# Mutating a minibinder against a Bacillales Nudix hydrolase domain-containing protein

The target is a Nudix hydrolase domain-containing protein from Bacillales.

Target sequence: MGQIVKQKVLAYITRKNEGKTELLVFSHKDHPQAGLQVPGGGVEDDELLIDALYREIEEETGLKRDELQLQGKLHKQMYYSEDRSKYYERNFFHLALKRPVENEWDYTVESDGKDDGLRFHFEWRPIEEASKLAADMDNAVDWLEQA

Starting binder: SKYIEILLSIAKKNFNEKDYKEFEEAVKNMLAKDYDEIVKYIDSADISKKAKKILKKYLEKVFLERFPQ

The two are predicted to dock like this:
């Protein structure tokens, strides 16, 4: 009996900029209609949630584990994916940036999976303006503000 | 909690007495920011790969139980 619901992790990566907390978001350069998103992906068999979190962050953003400070788990959401016609367990985590990075950059995903080669554009949004992310990825923003 | 009891029981069987006491203290006082350092402690220990894997499994369970918000 395998798992009934597949697990995913999502990363709320934050920085302080001029006294404001900002969230790292990205868009698909080749599919702008996909909207703004946060880094994340599926948890592999026998993979710990936090290991998957750091793996997906590095694959999608280029940010390494030692550049980030894990703050905690914000929220767990049962999310229905219309594309896949099934539910996922989404686990939202908060990480703080340890070092200055660019205000925006492009990154090409480096993974062993079908997402390899996707082109992302990263930018920062004040958390007060981080609503209306694609696929309900802003679901846990209120938890970040309350933390 | 049950997870911390399991974690410390496994640690006691695998670490020497000094290292166990250090690990026990680190886990009992763990803040969210300490998680990665405790993982490094496990990874650097002179214990089997199997022990490292199971210790990290239960450390994550303790973390998720303690910092759900």
């Amino acid at each position: 009996m395998g798992q009934i619901v597949k697990q995913k992790v999502l990363a709320y990566i934050t920085r302080k900029n001029e006294g404001k907390t900002e969230l790292l978001v990205f868009s698909h350069k080749d599919h702008p209609q996909a909207g703004l998103q946060v880094p994340g992906g599926g948890v592999e068999d026998d993979e710990l949630l936090i290991d998957a979190l750091y793996r997906e962050i590095e694959e999608e953003t280029g940010l390494k584990r030692d550049e980030l400070q894990l703050q905690g788990k914000l929220h767990k959401q049962m999310y229905y994916s219309e594309d896949r016609s099934k539910y996922y367990e989404r686990n939202f985590f908060h990480l703080a940036l340890k070092r200055p990075v660019e205000n925006e950059w492009d990154y090409t995903v480096e993974s062993d999976g079908k997402d390899d080669g996707l082109r992302f554009h990263f930018e920062w949004r004040p958390i007060e303006e981080a609503s209306k992310l694609a696929a309900d990825m802003d679901n846990a923003v209120d938890w970040l503000e309350q933390a | 909690s049950k997870y911390i009891e399991i974690l410390l029981s496994i640690a006691k069987k695998n670490f020497n007495e000094k290292d166990y006491k250090e690990f026990e203290e680190a886990v009992k006082n763990m803040l969210a920011k300490d998680y990665d350092e405790i993982v490094k402690y496990i990874d650097s220990a002179d214990i089997s790969k199997k022990a490292k894997k199971i210790l990290k499994k239960y450390l994550e369970k303790v973390f998720l139980e303690r910092f759900p918000q």

All the structures and binding outcomes here come from prediction, and none has been measured.

## 1. A32→G

Binder A32, in helix 3, rests against Q71 on a target strand. Introduced into the binder, A32→G gives a predicted affinity that is greatly improved, and this mutant becomes the parent.

The glycine only grazes target L70, Q71 and G72, and the binder's terminal Q69 loses its main-chain hydrogen bond with target K73. The contacts alone don't explain the gain, but removing the methyl may let the helix settle more comfortably against the strand.

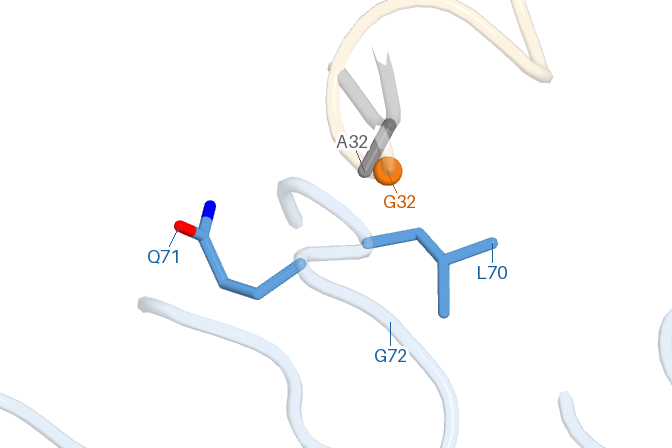
A32→G beside target L70, Q71 and G72, with the old side chain in gray, the new residue in orange and target residues in blue. Each close-up shows one of several predicted models, with close polar atoms joined by dashes; the text goes by what most predictions agree on, which may be fewer bonds.

## 2. D36→P

Binder D36, also in helix 3, lies against target Y54, hydrogen-bonds to it and forms a salt bridge with target R65. The prediction flags D36→P as probably far looser than the parent.

The mutant cannot be placed reliably on the target. Proline removes the carboxylate behind both polar interactions and may also distort the helix.

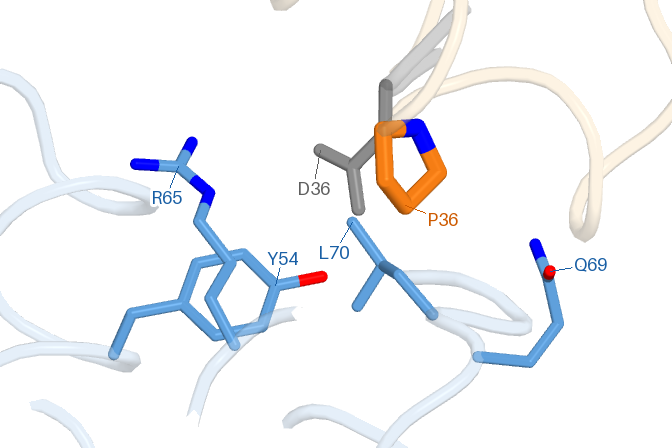
D36→P with target Y54, R65, Q69 and L70.

## 3. E60→F

From helix 4, binder E60 contacts target L48 and L49 and hydrogen-bonds to the backbone of L49 and I50. With E60→F, the design is predicted to be a much poorer binder than the parent.

No dependable binding mode emerges. The glutamate probably caps exposed amides at the start of a target helix, which a phenyl ring cannot do.

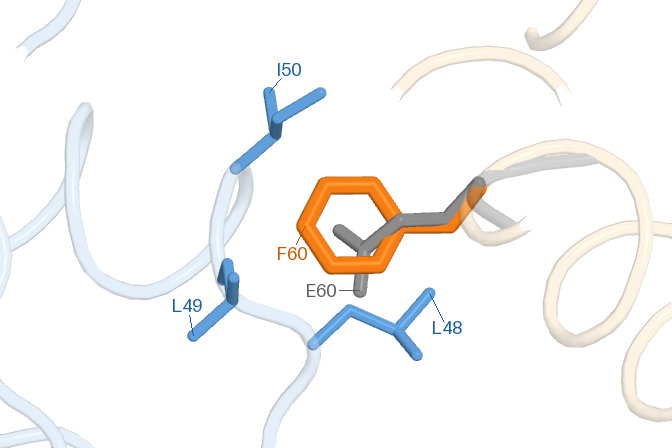
E60→F laid onto the parent's pose, near target L48, L49 and I50.

## 4. Q69→Y

The binder's last residue, Q69, sits in a loop and just brushes target H75, K76 and W143. Introducing Q69→Y compromises the computed affinity.

The tyrosine lies against target A147 instead. Perhaps the ring is too large to settle beside H75 and W143, and its alternative contact is worth less.

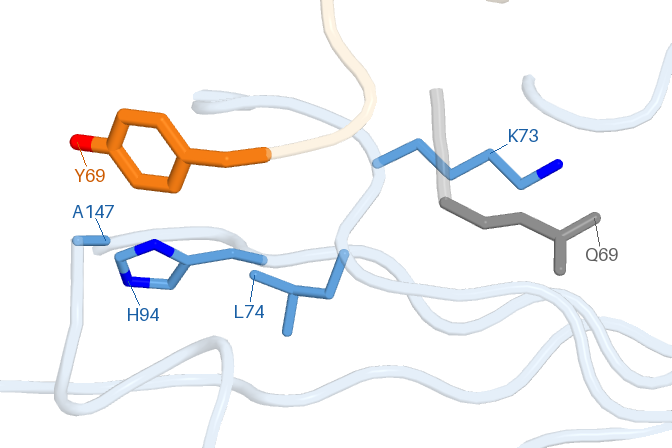
Q69→Y with the parent laid onto the mutant's pose, showing target K73, L74, H94 and A147.

## 5. Q69→V

Q69→V puts a small, branched side chain in place of the same binder glutamine, with its faint contacts to target H75, K76 and W143. This mutant is flagged in the model as probably looser than the parent.

Valine does nestle against target L74, H75 and W143, so added nonpolar contact seems insufficient here. Its β-branching may constrain the terminal backbone unfavorably.

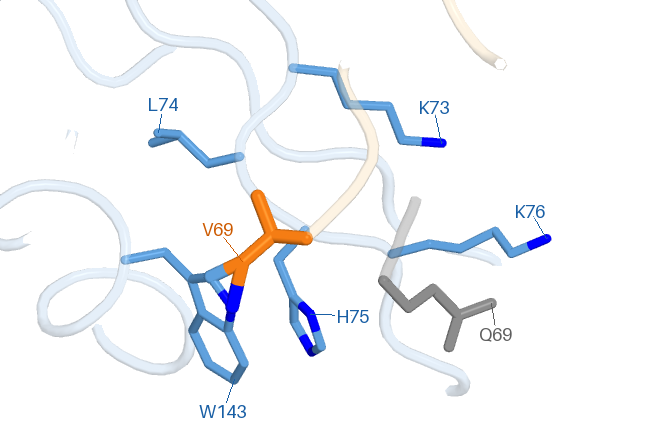
Q69→V among target K73, L74, H75, K76 and W143.

## 6. K33→R

Binder K33, in helix 3, leans on target Q69, while its backbone hydrogen-bonds to that residue and to the main chain of target L70. K33→R is expected to make a poorer binder than the parent.

Arginine keeps both interactions with target Q69 but loses the L70 bond, while the binder's own Q69 gains contact with target W143. Since the charge is unchanged, the bulkier guanidinium may be shifting how the helix meets the strand.

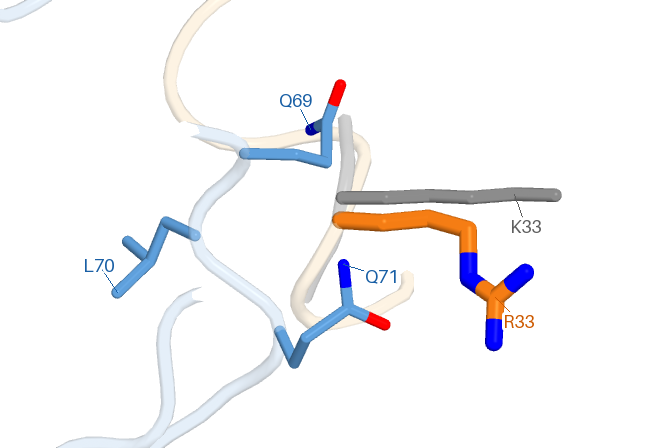
K33→R beside target Q69, L70 and Q71.

## 7. Q69→N

Q69→N takes one methylene out of the binder's terminal glutamine, which skims target H75, K76 and W143. The mutation gives an improved predicted affinity and is carried forward alongside G32.

N69 rests on target W143, and its backbone hydrogen-bonds to target H75. The shorter amide plausibly lets the terminus make both interactions together, as glutamine, tyrosine and valine do not.

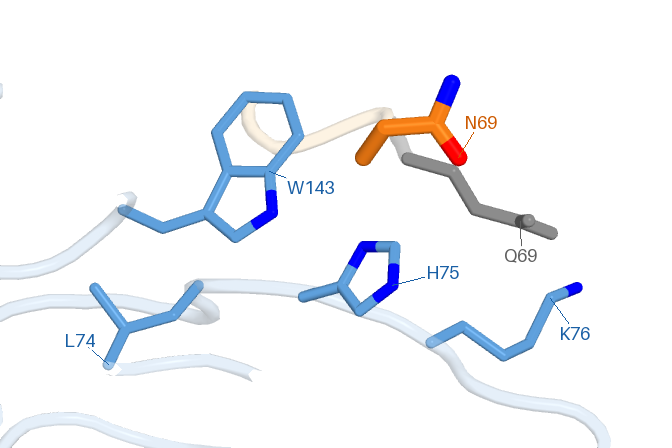
Q69→N with target L74, H75, K76 and W143.

## 8. K57→D

Binder K57, in helix 4, makes only glancing contact with target L48. K57→D is flagged by the prediction as probably much looser than the parent.

The model finds no convincing placement, which so slight a contact doesn't explain. Aspartate is a poor helix former, and its negative charge one turn from binder E60 could unsettle that anchor.

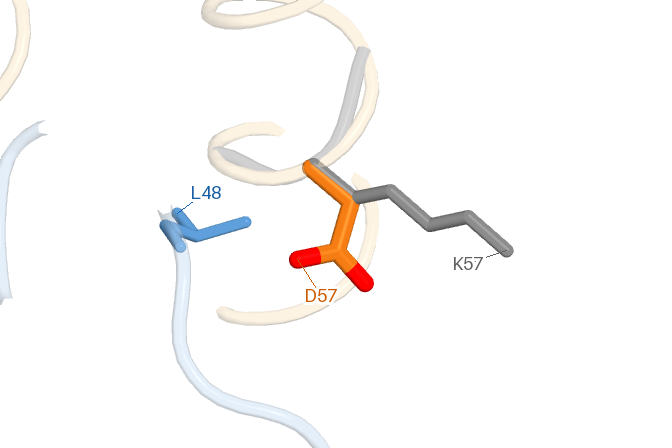
K57→D laid onto the parent's pose, next to target L48.

## 9. F67→I

Binder F67, in the terminal loop, covers target G72 and K73. With F67→I, the model suggests a far poorer binder than the parent.

Isoleucine retains K73 but not G72, and binder N69 loses its hydrogen bond to target H75. A flat ring probably fits over the strand's glycine better than a branched chain does, and helps position the tail.

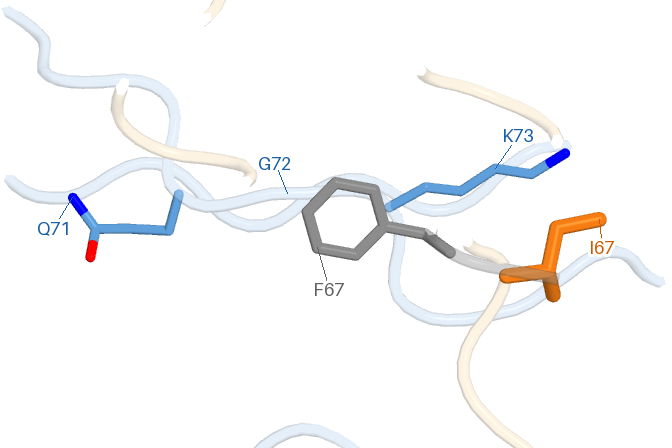
F67→I against target Q71, G72 and K73.

## 10. E60→I

In the current parent, binder E60 touches target L48, L49 and I50 and hydrogen-bonds to the backbone of the latter two. Introduced here, E60→I leaves the predicted affinity severely compromised.

As with phenylalanine, the binder's position becomes uncertain. The surrounding target side chains are greasy, but what seems to count is an acceptor for their backbone amides.

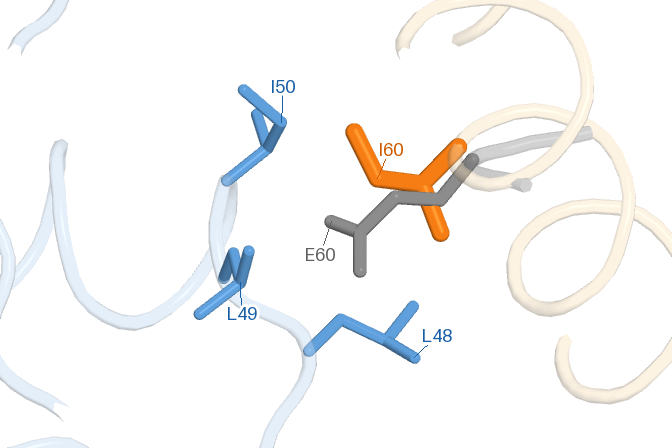
E60→I near target L48, L49 and I50.

## 11. G32→Y

Binder G32 lies in light contact with target L70, Q71 and G72. The calculation flags G32→Y as probably far looser than the parent.

Tyrosine presses on target Q71, but binder F67 comes away from target G72 and K73, and binder N69 loses its bond to target H75. The ring likely acts as a wedge, consistent with glycine also outperforming alanine.

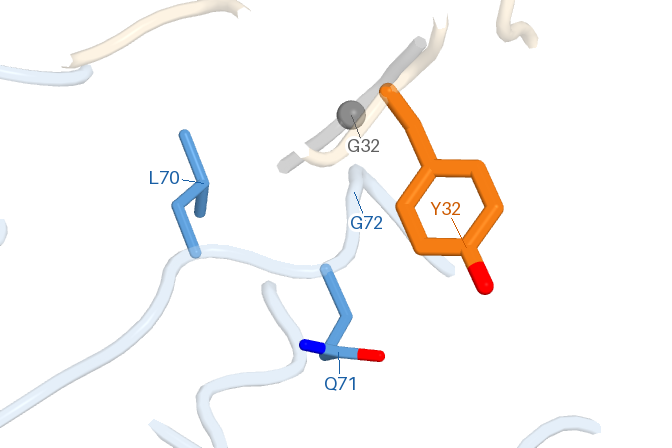
G32→Y beside target L70, Q71 and G72.

## 12. K56→M

Binder K56, in helix 4, scarcely reaches target L48. With K56→M, predicted binding is about on par with the parent, which is kept.

Methionine makes the same marginal contact. This position looks peripheral, with little riding on its charge.

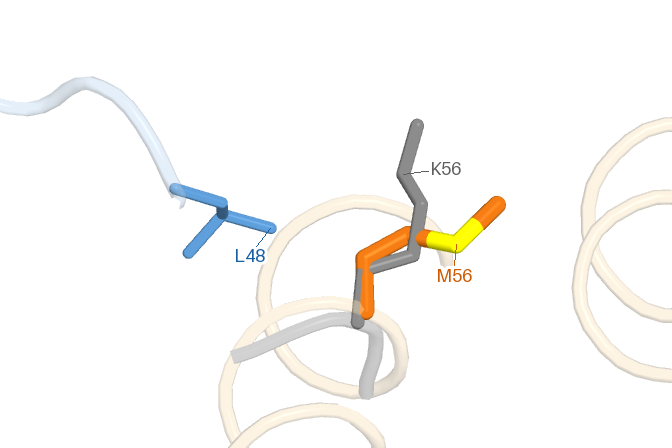
K56→M next to target L48.

## 13. Y35→I

Binder Y35 extends from helix 3 onto target I50 and L70. Introducing Y35→I gives a modelled affinity that is heavily compromised.

Isoleucine holds only I50. Binder K33, F63 and L64 also lose their packing against target Q69, L70 and F93, respectively, though binder N69 gains a main-chain bond with target H75. The tyrosine's reach appears to support the seating of both helices.

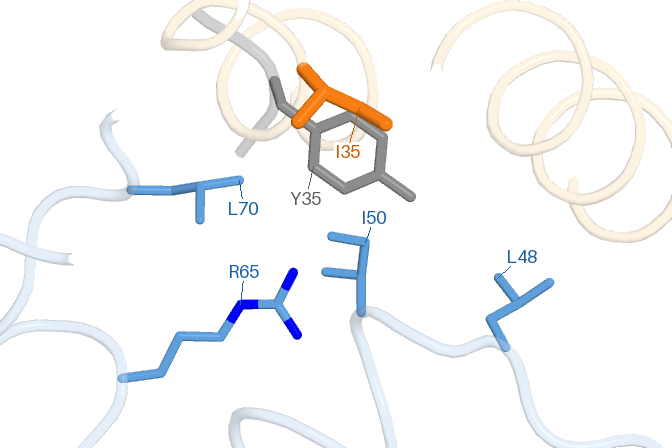
Y35→I with target L48, I50, R65 and L70.

## 14. F67→W

F67→W enlarges the binder ring that lies over target G72 and K73. The prediction marks this mutant as probably looser than the parent.

Tryptophan touches the same residues, so the contacts don't account for the drop. The penalty is milder than with isoleucine, suggesting that an aromatic face helps and that phenylalanine's size fits better.

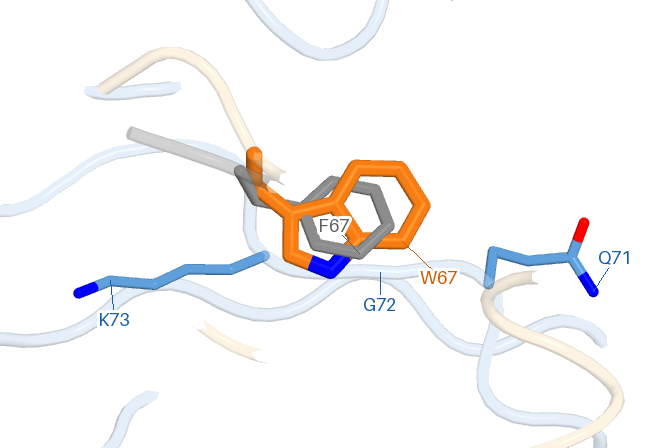
F67→W against target Q71, G72 and K73.

## 15. I6→K

Binder I6, in helix 1, has no persistent contact with the target. With I6→K, the binder is expected to be roughly level with the parent, and the mutation is not retained.

Lysine doesn't engage the target either, which probably explains the indifference.

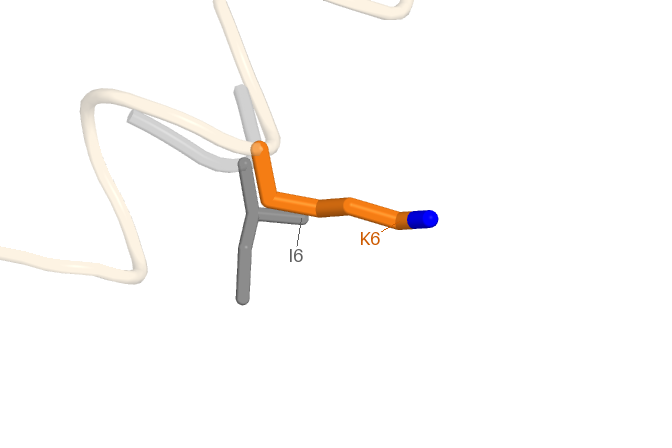
I6→K, with no target residue near enough to be drawn.

## 16. F63→M

Binder F63, in helix 4, sits on target I50, L70 and G72, bridging a helix and a strand. Introduced into the parent, F63→M sharply reduces the predicted affinity.

Methionine keeps only I50, while binder K33 stops leaning on target Q69 and binder F67 slips off target G72. A thin, flexible chain apparently cannot cover this patch as a ring does.

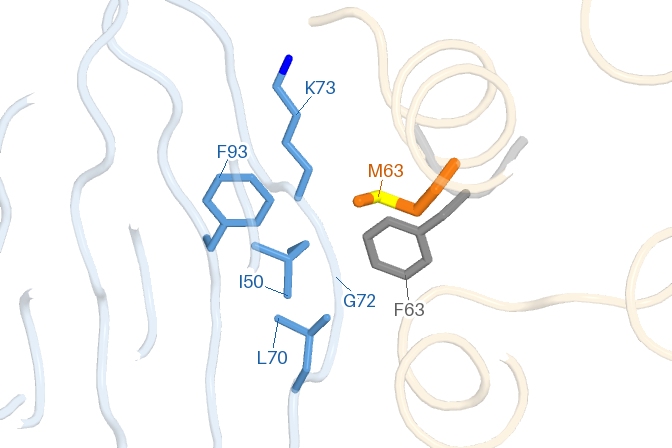
F63→M among target I50, L70, G72, K73 and F93.

## 17. N69→T

Binder N69 rests on target W143, with its backbone bonded to target H75. N69→T is flagged in the model as probably looser than the parent.

Threonine keeps the W143 contact but trades the H75 bond for a main-chain bond with target K76. Like valine it is β-branched, and it may steer the terminus into a less favorable arrangement.

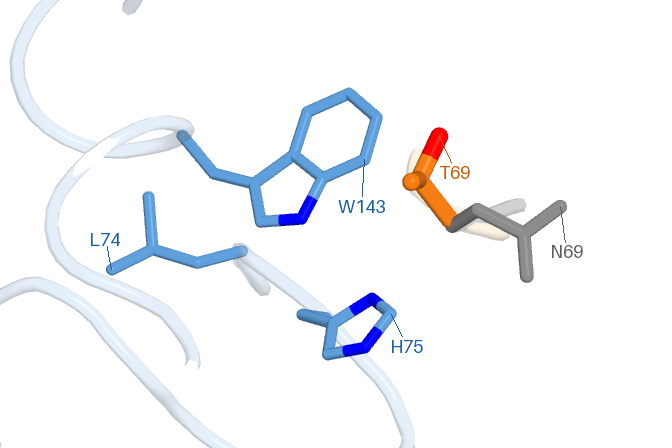
N69→T with target L74, H75 and W143.

## 18. F63→W

F63→W places an indole where the binder's phenyl ring meets target I50, L70 and G72. The result is predicted to be a better binder than the parent, and the mutation is kept.

Tryptophan preserves those contacts and extends to target K73 and F93. Binder K33 gives up its packing against target Q69 but gains a main-chain bond with target Q71. The progression from methionine through phenylalanine to tryptophan suggests that this patch rewards a broad aromatic surface.

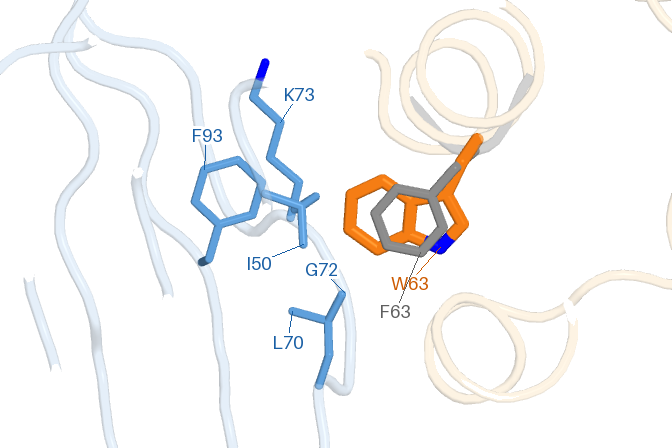
F63→W among target I50, L70, G72, K73 and F93.

## What this target wants from a binder

The best design of the series carries A32→G + F63→W + Q69→N. It is predicted to bind far better than the starting binder, and its interface is modelled with confidence.

Final binder: SKYIEILLSIAKKNFNEKDYKEFEEAVKNMLGKDYDEIVKYIDSADISKKAKKILKKYLEKVWLERFPN

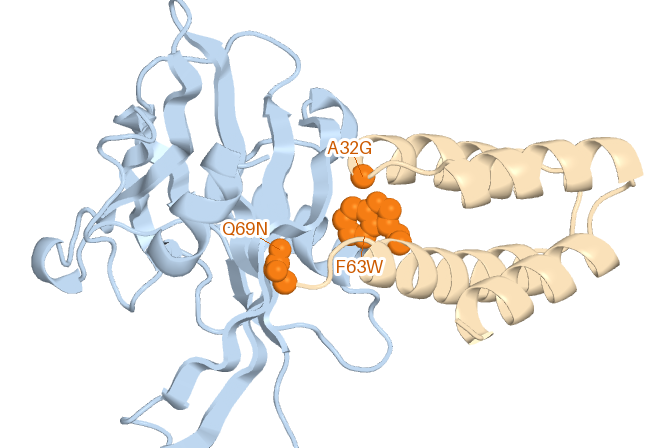
The whole final complex, with the target in pale blue, the binder in pale orange and the side chains that differ from the start as orange spheres.

The predictions favor an aromatic center over target I50 and the strand running from L70 to K73. Binder Y35 spans target I50 and L70, binder W63 reaches from there to target F93, and binder F67 covers target G72 and K73. The nonaromatic replacement tried at each of these positions is very costly. Ring size has to suit the site, with tryptophan preferred at 63 and phenylalanine at 67.

Around that center, the models favor carboxylate anchors: binder E60 for the backbone of target L49 and I50, and binder D36 for target Y54 and R65. The case for D36 is less clean, since only proline is tested there. They also prefer glycine at binder position 32, where helix 3 passes the strand, lysine over arginine at 33, and asparagine at 69, beside target H75 and W143.

The predictions argue against bulk at binder position 32, proline at 36, hydrophobic residues at 60, and tyrosine or β-branched residues at 69. Aspartate at 57 is also strongly disfavored, although the lysine there hardly meets the target. Binder positions 6 and 56 each tolerate the one substitution tried.